Scientist: The target is a bacterial acyltransferase, and the chain we have may be only one of its domains. The binder is a 67-residue miniprotein. Structures and outcomes alike are a prediction model's reading of the interface, not laboratory results.
Target sequence: MRQVLKKIIVLWFKIRLGKYGRNSWLSPKGVYLYPKKIEIGNNVYIGHGATISCKSGLKIGDGVTIGPGLTIMGGDHNFHTVGKRLFEVETGGENLPVLIEDDVWIGAKTIILKGVVIGEGSVIGAGSVVTKKIPPYTICAGNPARKINPRFSDEDLKAHLKIVESRYEFDKIRVKEK
Starting binder sequence: MSEAEKIVLYALASANSEEARKKAKKLYRKLMKEQFGGASDEEIDKNFEEFLKYVLENADEVLKVLQ

A model of the two together, with the target as the first chain:
Amino acid sequence: MRQVLKKIIVLWFKIRLGKYGRNSWLSPKGVYLYPKKIEIGNNVYIGHGATISCKSGLKIGDGVTIGPGLTIMGGDHNFHTVGKRLFEVETGGENLPVLIEDDVWIGAKTIILKGVVIGEGSVIGAGSVVTKKIPPYTICAGNPARKINPRFSDEDLKAHLKIVESRYEFDKIRVKEK
Amino acid sequence: MSEAEKIVLYALASANSEEARKKAKKLYRKLMKEQFGGASDEEIDKNFEEFLKYVLENADEVLKVLQ
Repeated sequence: MRQVLKKIIVLWFKIRLGKYGRNSWLSPKGVYLYPKKIEIGNNVYIGHGATISCKSGLKIGDGVTIGPGLTIMGGDHNFHTVGKRLFEVETGGENLPVLIEDDVWIGAKTIILKGVVIGEGSVIGAGSVVTKKIPPYTICAGNPARKINPRFSDEDLKAHLKIVESRYEFDKIRVKEK
Repeated sequence: MSEAEKIVLYALASANSEEARKKAKKLYRKLMKEQFGGASDEEIDKNFEEFLKYVLENADEVLKVLQ
């Protein structure tokens, strides 16, 4: 097949990104602005049609799978300048990076706003708009995305965290339930 | 033969041919502009130098892919 083309594409990203982990694949059919601010871990897949514009940075951990059409937008216009129309103000806003932790699955056509953290092991349903932090091991969907269910029962979560040697402790994830 | 395969063949030949190097560079620019939007010529040229180094340092593995 096109093993040569795939190798050239991977090399392109390895040179341009801030970090490109092993066994990762980003579709070239996407827009990746501020590539030196993009860091991806190992075993990451990003489907076609992504639009990533996050001047403040995007970090993706290991084992993350992202369906086609991901949109991550950073940068804002100042909405409060008196006497100027919005197109007349310089772009700006706070320095709010996006973090996608390990073992996250993001469904197709998801939009992620600046400053969002998607916690380890979480699943984001297709078509979601993620506006706030997503706790680890949580299934979320919608616009705005909201928790639907935990990914695991308590017993299964305890076992899973130990097996994968997660940085998260069960009690820290379930602290609200006490 | 695909454009990617031509680029690799010319990159391999560039060890002994400046003309092959020029052809590889030209095709590489074309491919990168087709595959990636928004890259400047300067970024592509810098990337091409790293690509060329990779191909020449890994020539045996690269040749297997072409076969």
The first mutation is V65→L, in the binder's helix 4. What does it do?

Colleague: It is predicted to improve binding. V65 lies against Q3, V4 and K7 of the target; L65 keeps Q3 and K7 but loses V4. The contacts alone don't show a gain, though leucine's longer nonpolar side chain may cover this patch better. L65 joins the incumbent.

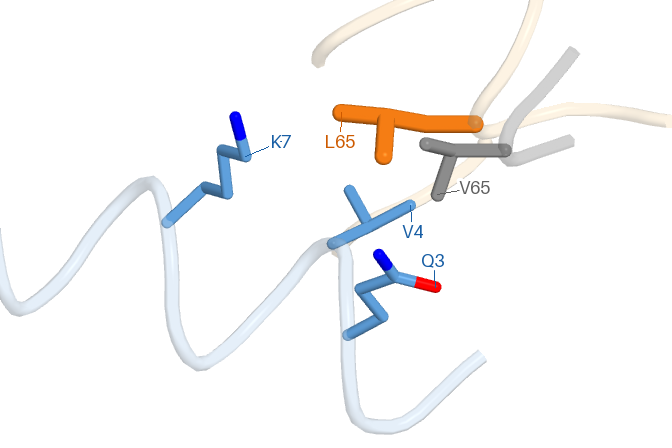
Close-up of V65→L, with the old side chain in gray, the new one in orange and target residues Q3, V4 and K7 in blue. Dashes in these pictures mark polar contacts in a single prediction; a bond that most other predictions lack is treated as absent in the text.

Scientist: Next is A39→P, in the loop between helices 2 and 3.

Colleague: The variant is expected to be a stronger binder. Both residues touch the target's W12, and proline probably offers that aromatic ring a larger, more rigid nonpolar surface. The backbone of binder residue Q35 also gains a hydrogen bond to K29 of the target. P39 is carried forward.

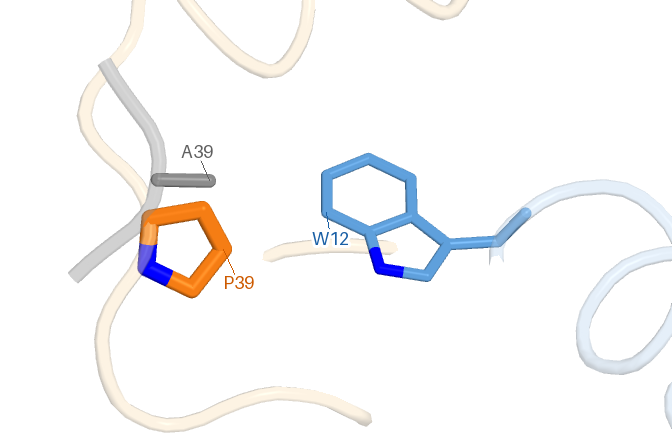
Close-up of A39→P beside target residue W12.

Scientist: Now three together: Q35→Y/N47→A/L63→I, in helices 2, 3 and 4.

Colleague: Predicted binding is unchanged, so the incumbent stays. Q35 touches L5 and I9, and its backbone bonds to K29. Y35 keeps L5, trades I9 for P28 and gives up the backbone bond. A47 still reaches W12 and I15 as N47 does, while residue 63 has no steady target contact in either form. Elsewhere, L31 picks up I8. Gains and losses may simply offset each other.

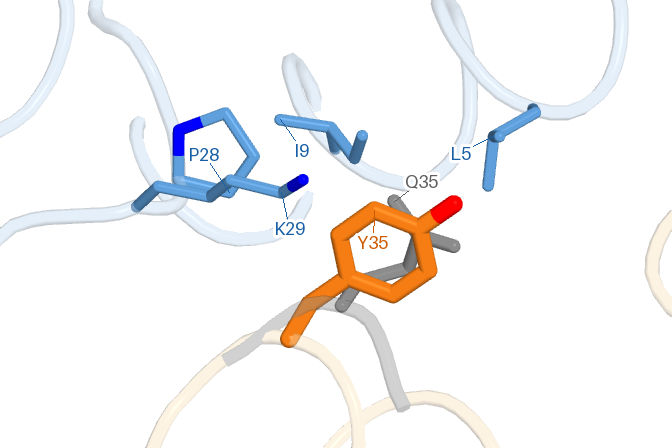
Close-up of Q35→Y with target residues L5, I9, P28 and K29.

Scientist: What about F51→I, in the middle of the binder's helix 3?

Colleague: The modelled interaction gets weaker. F51 sits against I8 and L11 of the target. I51 holds L11 and finds I15, but lets go of I8, and N47 loses its own contact with I15. Isoleucine is just as greasy but smaller and not aromatic, so it probably fills this space less well. F51 stays.

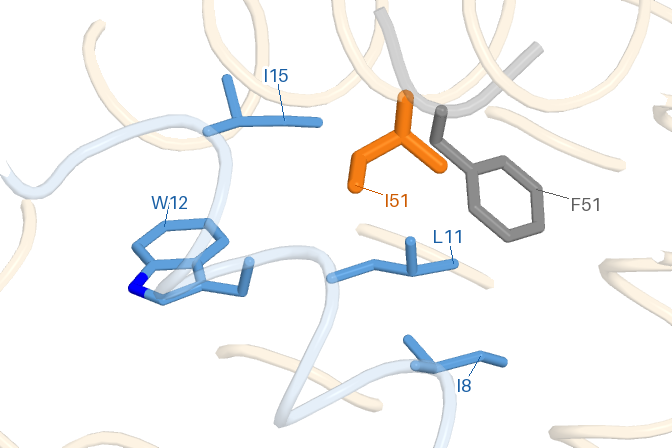
Close-up of F51→I with target residues I8, L11, W12 and I15.

Scientist: Back to helix 4 for L65→K, which puts a charge where the leucine is.

Colleague: This one is predicted to impair binding severely. L65 rests on the target's K7; with K65, the model no longer settles on a docked arrangement it trusts. A likely reason is that lysine brings a positive charge up to another positive charge. The incumbent keeps L65.

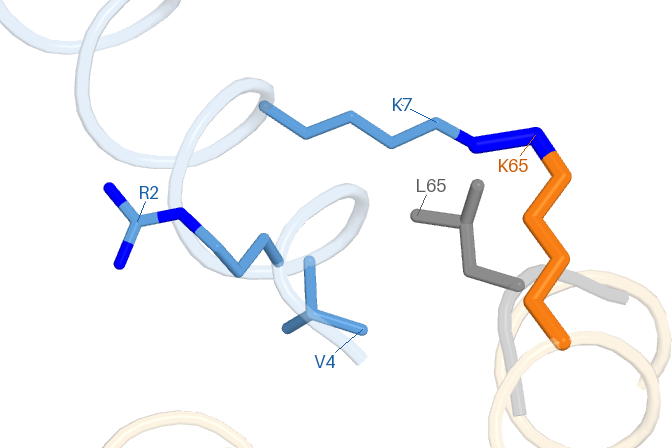
Close-up of L65→K with target residues R2, V4 and K7.

Scientist: And L65→I, which keeps that position nonpolar?

Colleague: Predicted binding is reduced, though less drastically than with lysine. I65 still covers K7 and even adds V4, so its own contacts don't explain the drop. The losses are elsewhere: M32 leaves I8 and N47 leaves I15. Perhaps side-chain shape matters here as well as greasiness, since valine also trails leucine.

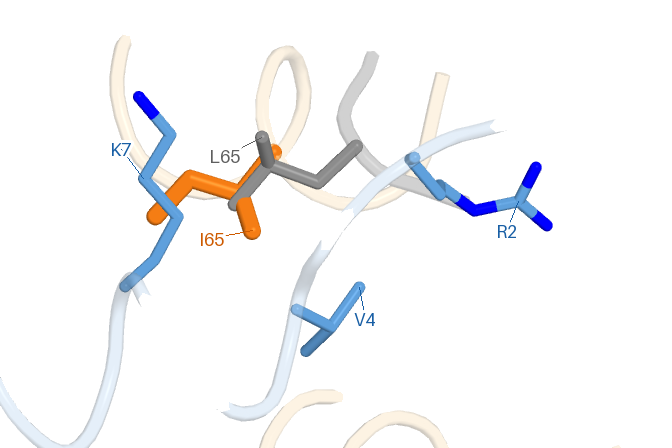
Close-up of L65→I with target residues R2, V4 and K7.

Scientist: Then Y28→L/E34→P/F36→Y, two mutations in helix 2 and one in the loop just after it.

Colleague: The variant is expected to be a much weaker binder, with no dependable docked arrangement. In the incumbent, Y28 grazes I8 and W12, the backbone of E34 bonds to K29, and F36 nestles among I9, W12, F13 and P28. Proline is a poor fit for a helix, which may contribute, but the three mutations can't be separated. All are dropped.

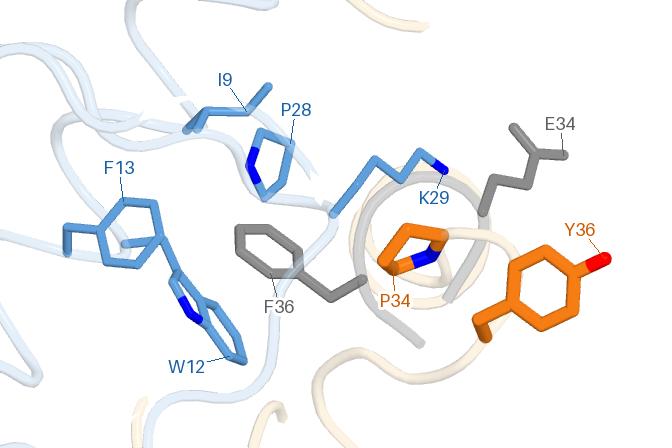
Close-up of F36→Y and E34→P, laid onto the earlier design's pose, with target residues I9, W12, F13, P28 and K29.

Scientist: Another triple: A4→L/E43→Y/F51→M, in helix 1 and helix 3.

Colleague: The modelled interaction gets far weaker, and again the predicted placement can't be relied on. A4 is a small residue against V4 and L5, E43 forms a salt bridge with the target's R16, and F51 covers I8 and L11. Tyrosine can't replace glutamate's negative charge, so losing that pairing is one plausible cause among three. The incumbent is unaltered.

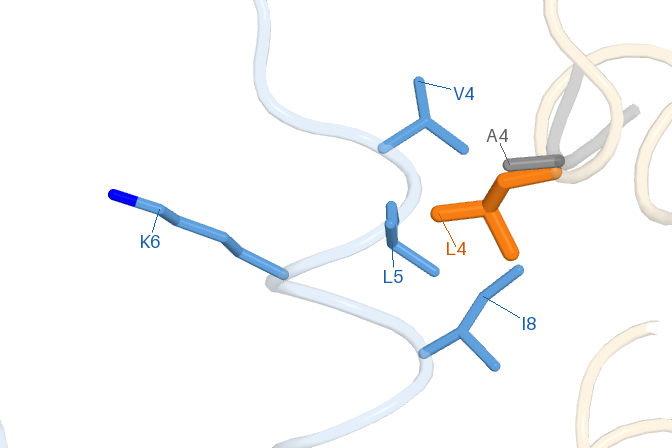
Close-up of A4→L, laid onto the earlier design's pose, with target residues V4, L5, K6 and I8.

Scientist: Does anything change with Q67→W, at the binder's very last residue?

Colleague: Yes, predicted binding is reduced. Neither Q67 nor W67 holds a steady contact with the target, so the tryptophan itself explains little. What changes lies elsewhere: M32 and F51 both leave I8, and E43 loses its salt bridge with R16. Why a change at the tail goes with those losses isn't clear from the contacts. Q67 remains.

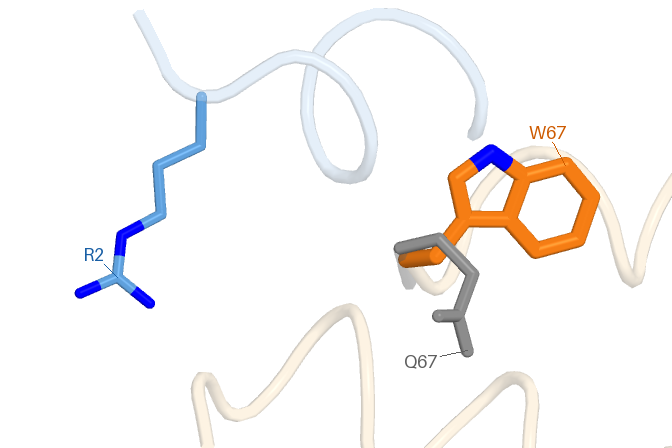
Close-up of Q67→W with target residue R2.

Scientist: N47→F is next, placing a large aromatic ring in helix 3.

Colleague: It is predicted to impair binding badly. N47 touches W12 and I15; F47 keeps both and adds R16. Yet M32 loses I8, I44 loses W12, and the backbone bond from Q35 to K29 disappears. The bulky ring probably wins its own contacts by pushing neighbours out of place. N47 stays in the incumbent.

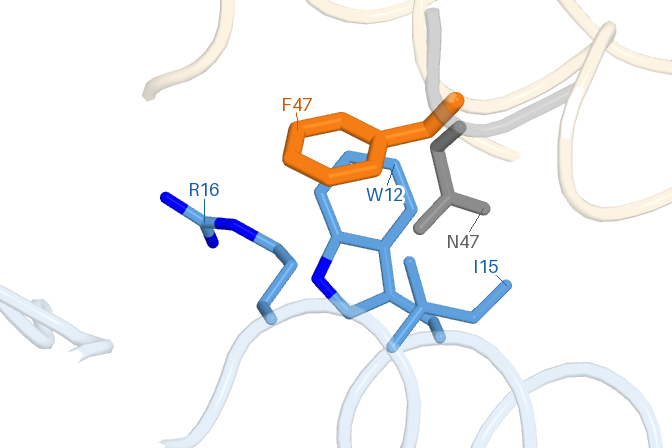
Close-up of N47→F with target residues W12, I15 and R16.

Scientist: Now V8→I/E34→D/L65→H, spread over helices 1, 2 and 4.

Colleague: The variant is expected to be a far weaker binder, without a trustworthy docked arrangement. V8 only grazes V4 and I8, the backbone of E34 bonds to K29, and L65 lies on K7. Swapping leucine for the more polar histidine could hurt, in line with the other replacements at 65, but this trial doesn't isolate it. None of the three is kept.

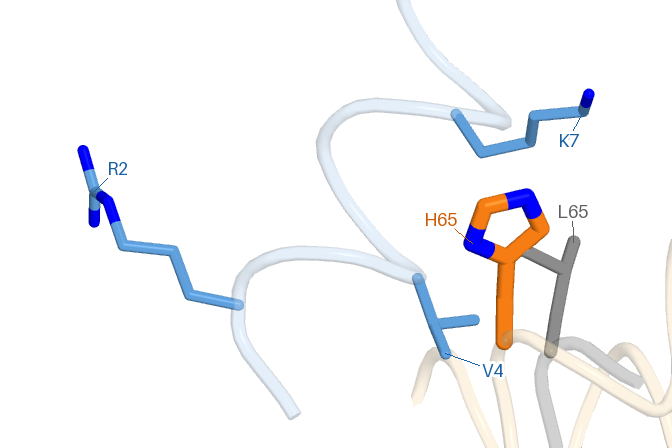
Close-up of L65→H with target residues R2, V4 and K7.

Scientist: Position 47 again, this time N47→H.

Colleague: The modelled interaction gets weaker. H47 keeps W12 and gains both contact and a hydrogen bond with R16, but it gives up I15, and nearby I44 comes away from W12. As with phenylalanine, the larger ring may crowd its neighbours, and the new hydrogen bond doesn't make up for it. The incumbent holds.

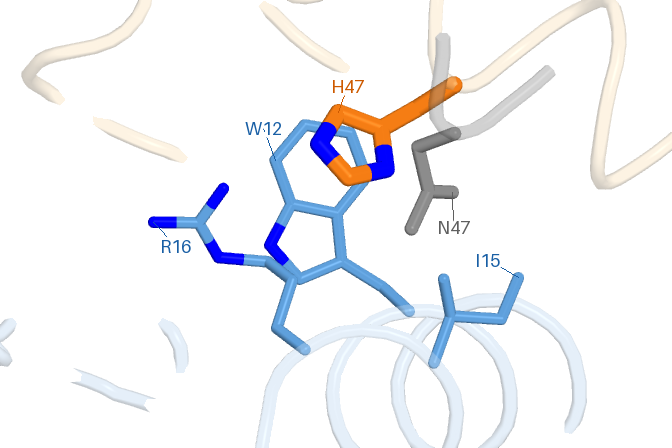
Close-up of N47→H with target residues W12, I15 and R16.

Scientist: And L66→Q, near the end of helix 4?

Colleague: Predicted binding is reduced. Both L66 and Q66 only brush against the target's V4, while the backbone bond from Q35 to K29, well away from this site, is lost. Glutamine's polar side chain is probably less at home beside valine, but such a light contact makes that a tentative explanation. L66 stays.

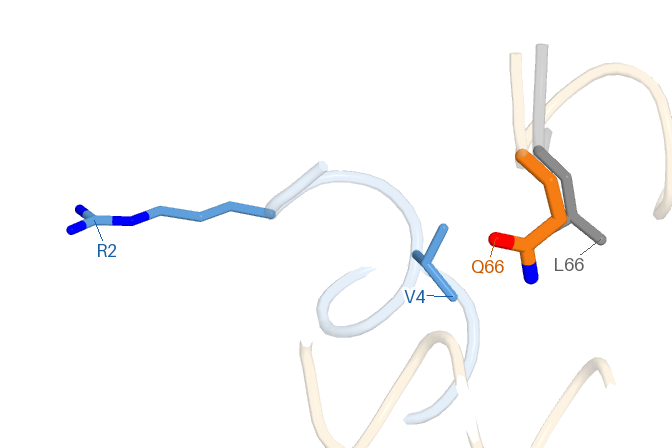
Close-up of L66→Q with target residues R2 and V4.

Scientist: L31→F, in helix 2, swaps one nonpolar side chain for a bigger one.

Colleague: It is predicted to impair binding severely. L31 sits against the target's L5, and with F31 the model loses confidence in how the two proteins dock. Both residues are hydrophobic, so size is the likelier problem: the ring may not fit the space that leucine fills. The incumbent keeps L31.

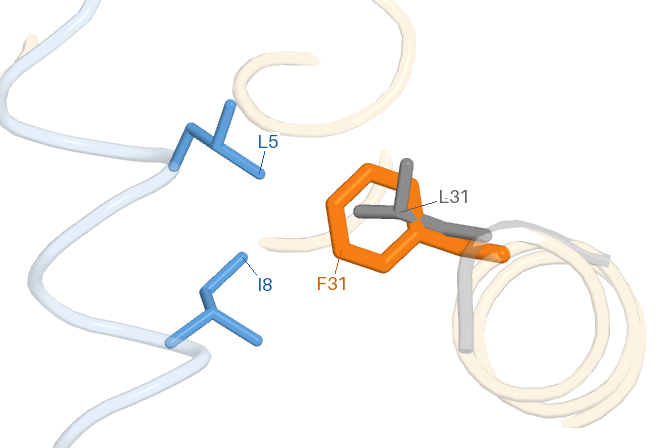
Close-up of L31→F with target residues L5 and I8.

Scientist: In helix 1, how does V8→M fare?

Colleague: The variant is expected to be a stronger binder. V8 merely skims V4 and I8, whereas M8 settles firmly against K7 and I8. I7 and L31 also reach I8, and Y54 gains a hydrogen bond with K7, at the price of M32's contact with I8. Methionine's longer, flexible nonpolar side chain probably reaches what valine can't. M8 joins L65 and P39 in the incumbent.

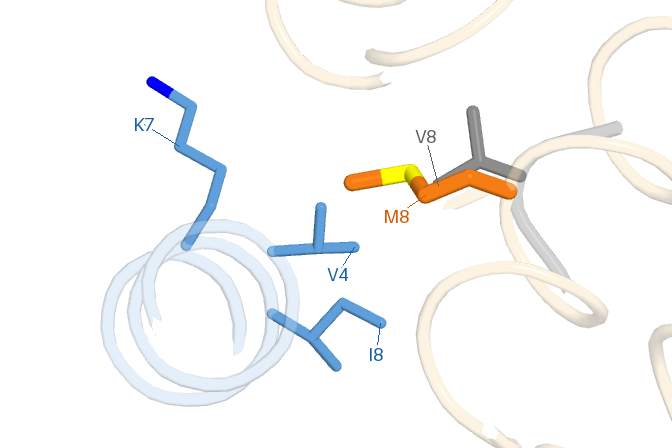
Close-up of V8→M with target residues V4, K7 and I8.

Scientist: With that incumbent, what does E50→D do in helix 3?

Colleague: Predicted binding is unchanged. E50 and D50 both touch the target's I15, and Q35 additionally picks up I9. The two acids carry the same charge and differ by only a little length, which may be why the swap matters so little. E50 is retained.

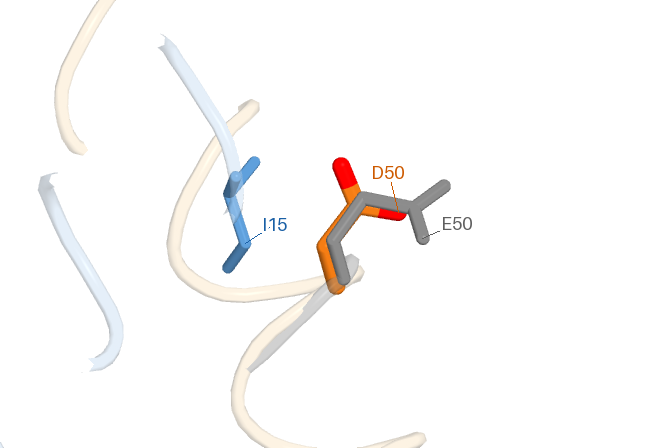
Close-up of E50→D with target residue I15.

Scientist: Next, P39→A/N47→A/A59→P, which returns position 39 to its starting residue.

Colleague: The modelled interaction gets weaker. A39 still touches W12, as P39 does; A47 keeps W12 but drops I15; residue 59, in helix 4, has no steady target contact either way. Y28 also loses W12, and L65 loses V4. Removing P39 could be to blame, as could proline within a helix at 59, but the trial can't tell them apart. The incumbent stands.

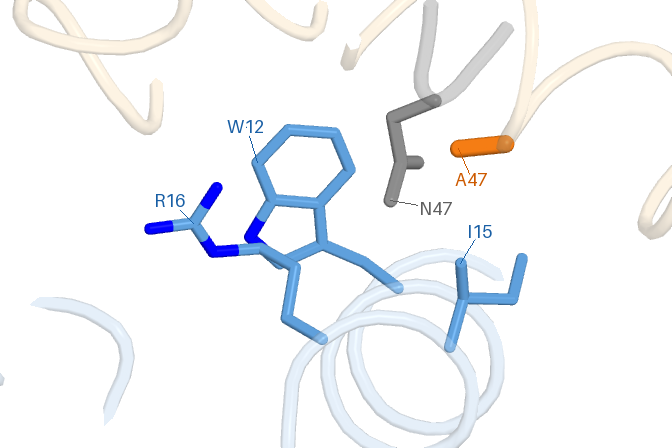
Close-up of N47→A with target residues W12, I15 and R16.

Scientist: And Q35→Y/N47→A/E57→K, with the last two in helix 3?

Colleague: This variant is predicted to improve binding. Y35 keeps Q35's contact with L5 and adds P28, A47 holds W12 but not I15, and residue 57 has no steady target contact before or after. The backbone bond from E34 to K29 is lost. The added aromatic surface at P28 may help, yet Y35 and A47 made no difference earlier, alongside L63→I and without M8. The credit therefore can't be assigned. All three mutations are carried forward.

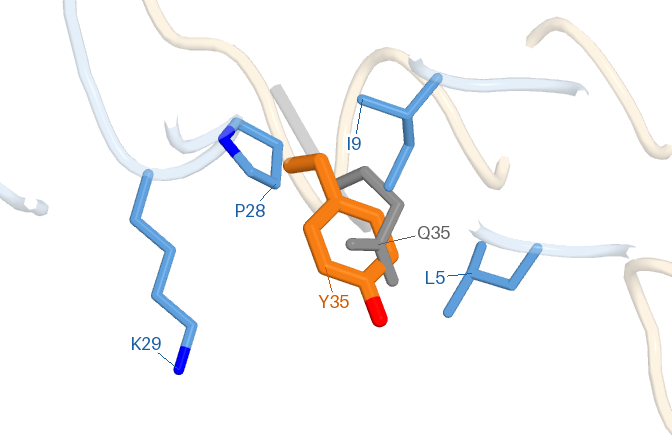
Close-up of Q35→Y with target residues L5, I9, P28 and K29.

Scientist: So which design finishes as the overall best?

Colleague: That last variant, carrying V8→M, Q35→Y, A39→P, N47→A, E57→K and V65→L. It is predicted to bind far better than the starting design.
Final binder sequence: MSEAEKIMLYALASANSEEARKKAKKLYRKLMKEYFGGPSDEEIDKAFEEFLKYVLKNADEVLKLLQ

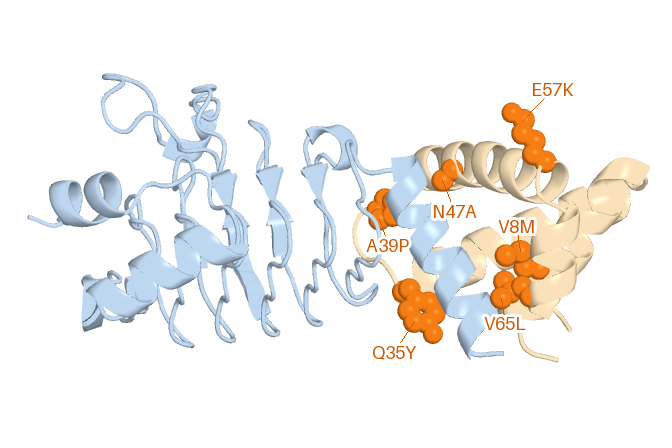
The whole final complex, with the target in pale blue, the binder in pale orange and the side chains that differ from the start as orange spheres.

Scientist: What, then, does this target want from a binder?

Colleague: Mostly a well-fitted nonpolar surface against its first helix, from Q3 to R16, and the nearby loop at P28. The predictions favor leucine at binder position 65, beside Q3, V4 and K7; valine and isoleucine do less well there, and lysine is much worse. They favor methionine at 8, against V4, K7 and I8, and leucine at 31, against L5 and I8, where phenylalanine seems too large.

Around W12, proline at 39 is preferred to alanine, and F36 lies against W12, F13 and P28. F51 covers I8 and L11 better than isoleucine does. At 47, beside W12, phenylalanine and histidine both do worse than asparagine. Alanine is tolerated and sits in the final design, but its own effect is never isolated.

Some advice is less certain. Y35 adds contact with P28, but its benefit is tangled up with its companions. The E43 salt bridge with R16 looks worth keeping, though E43 is replaced only as part of a triple. At 50, either acid serves.

What to avoid is a positive charge near K7, oversized rings in spaces that smaller side chains already fill, and the assumption that a new contact means stronger predicted binding. F47 and H47 both gain R16, and both lose ground overall.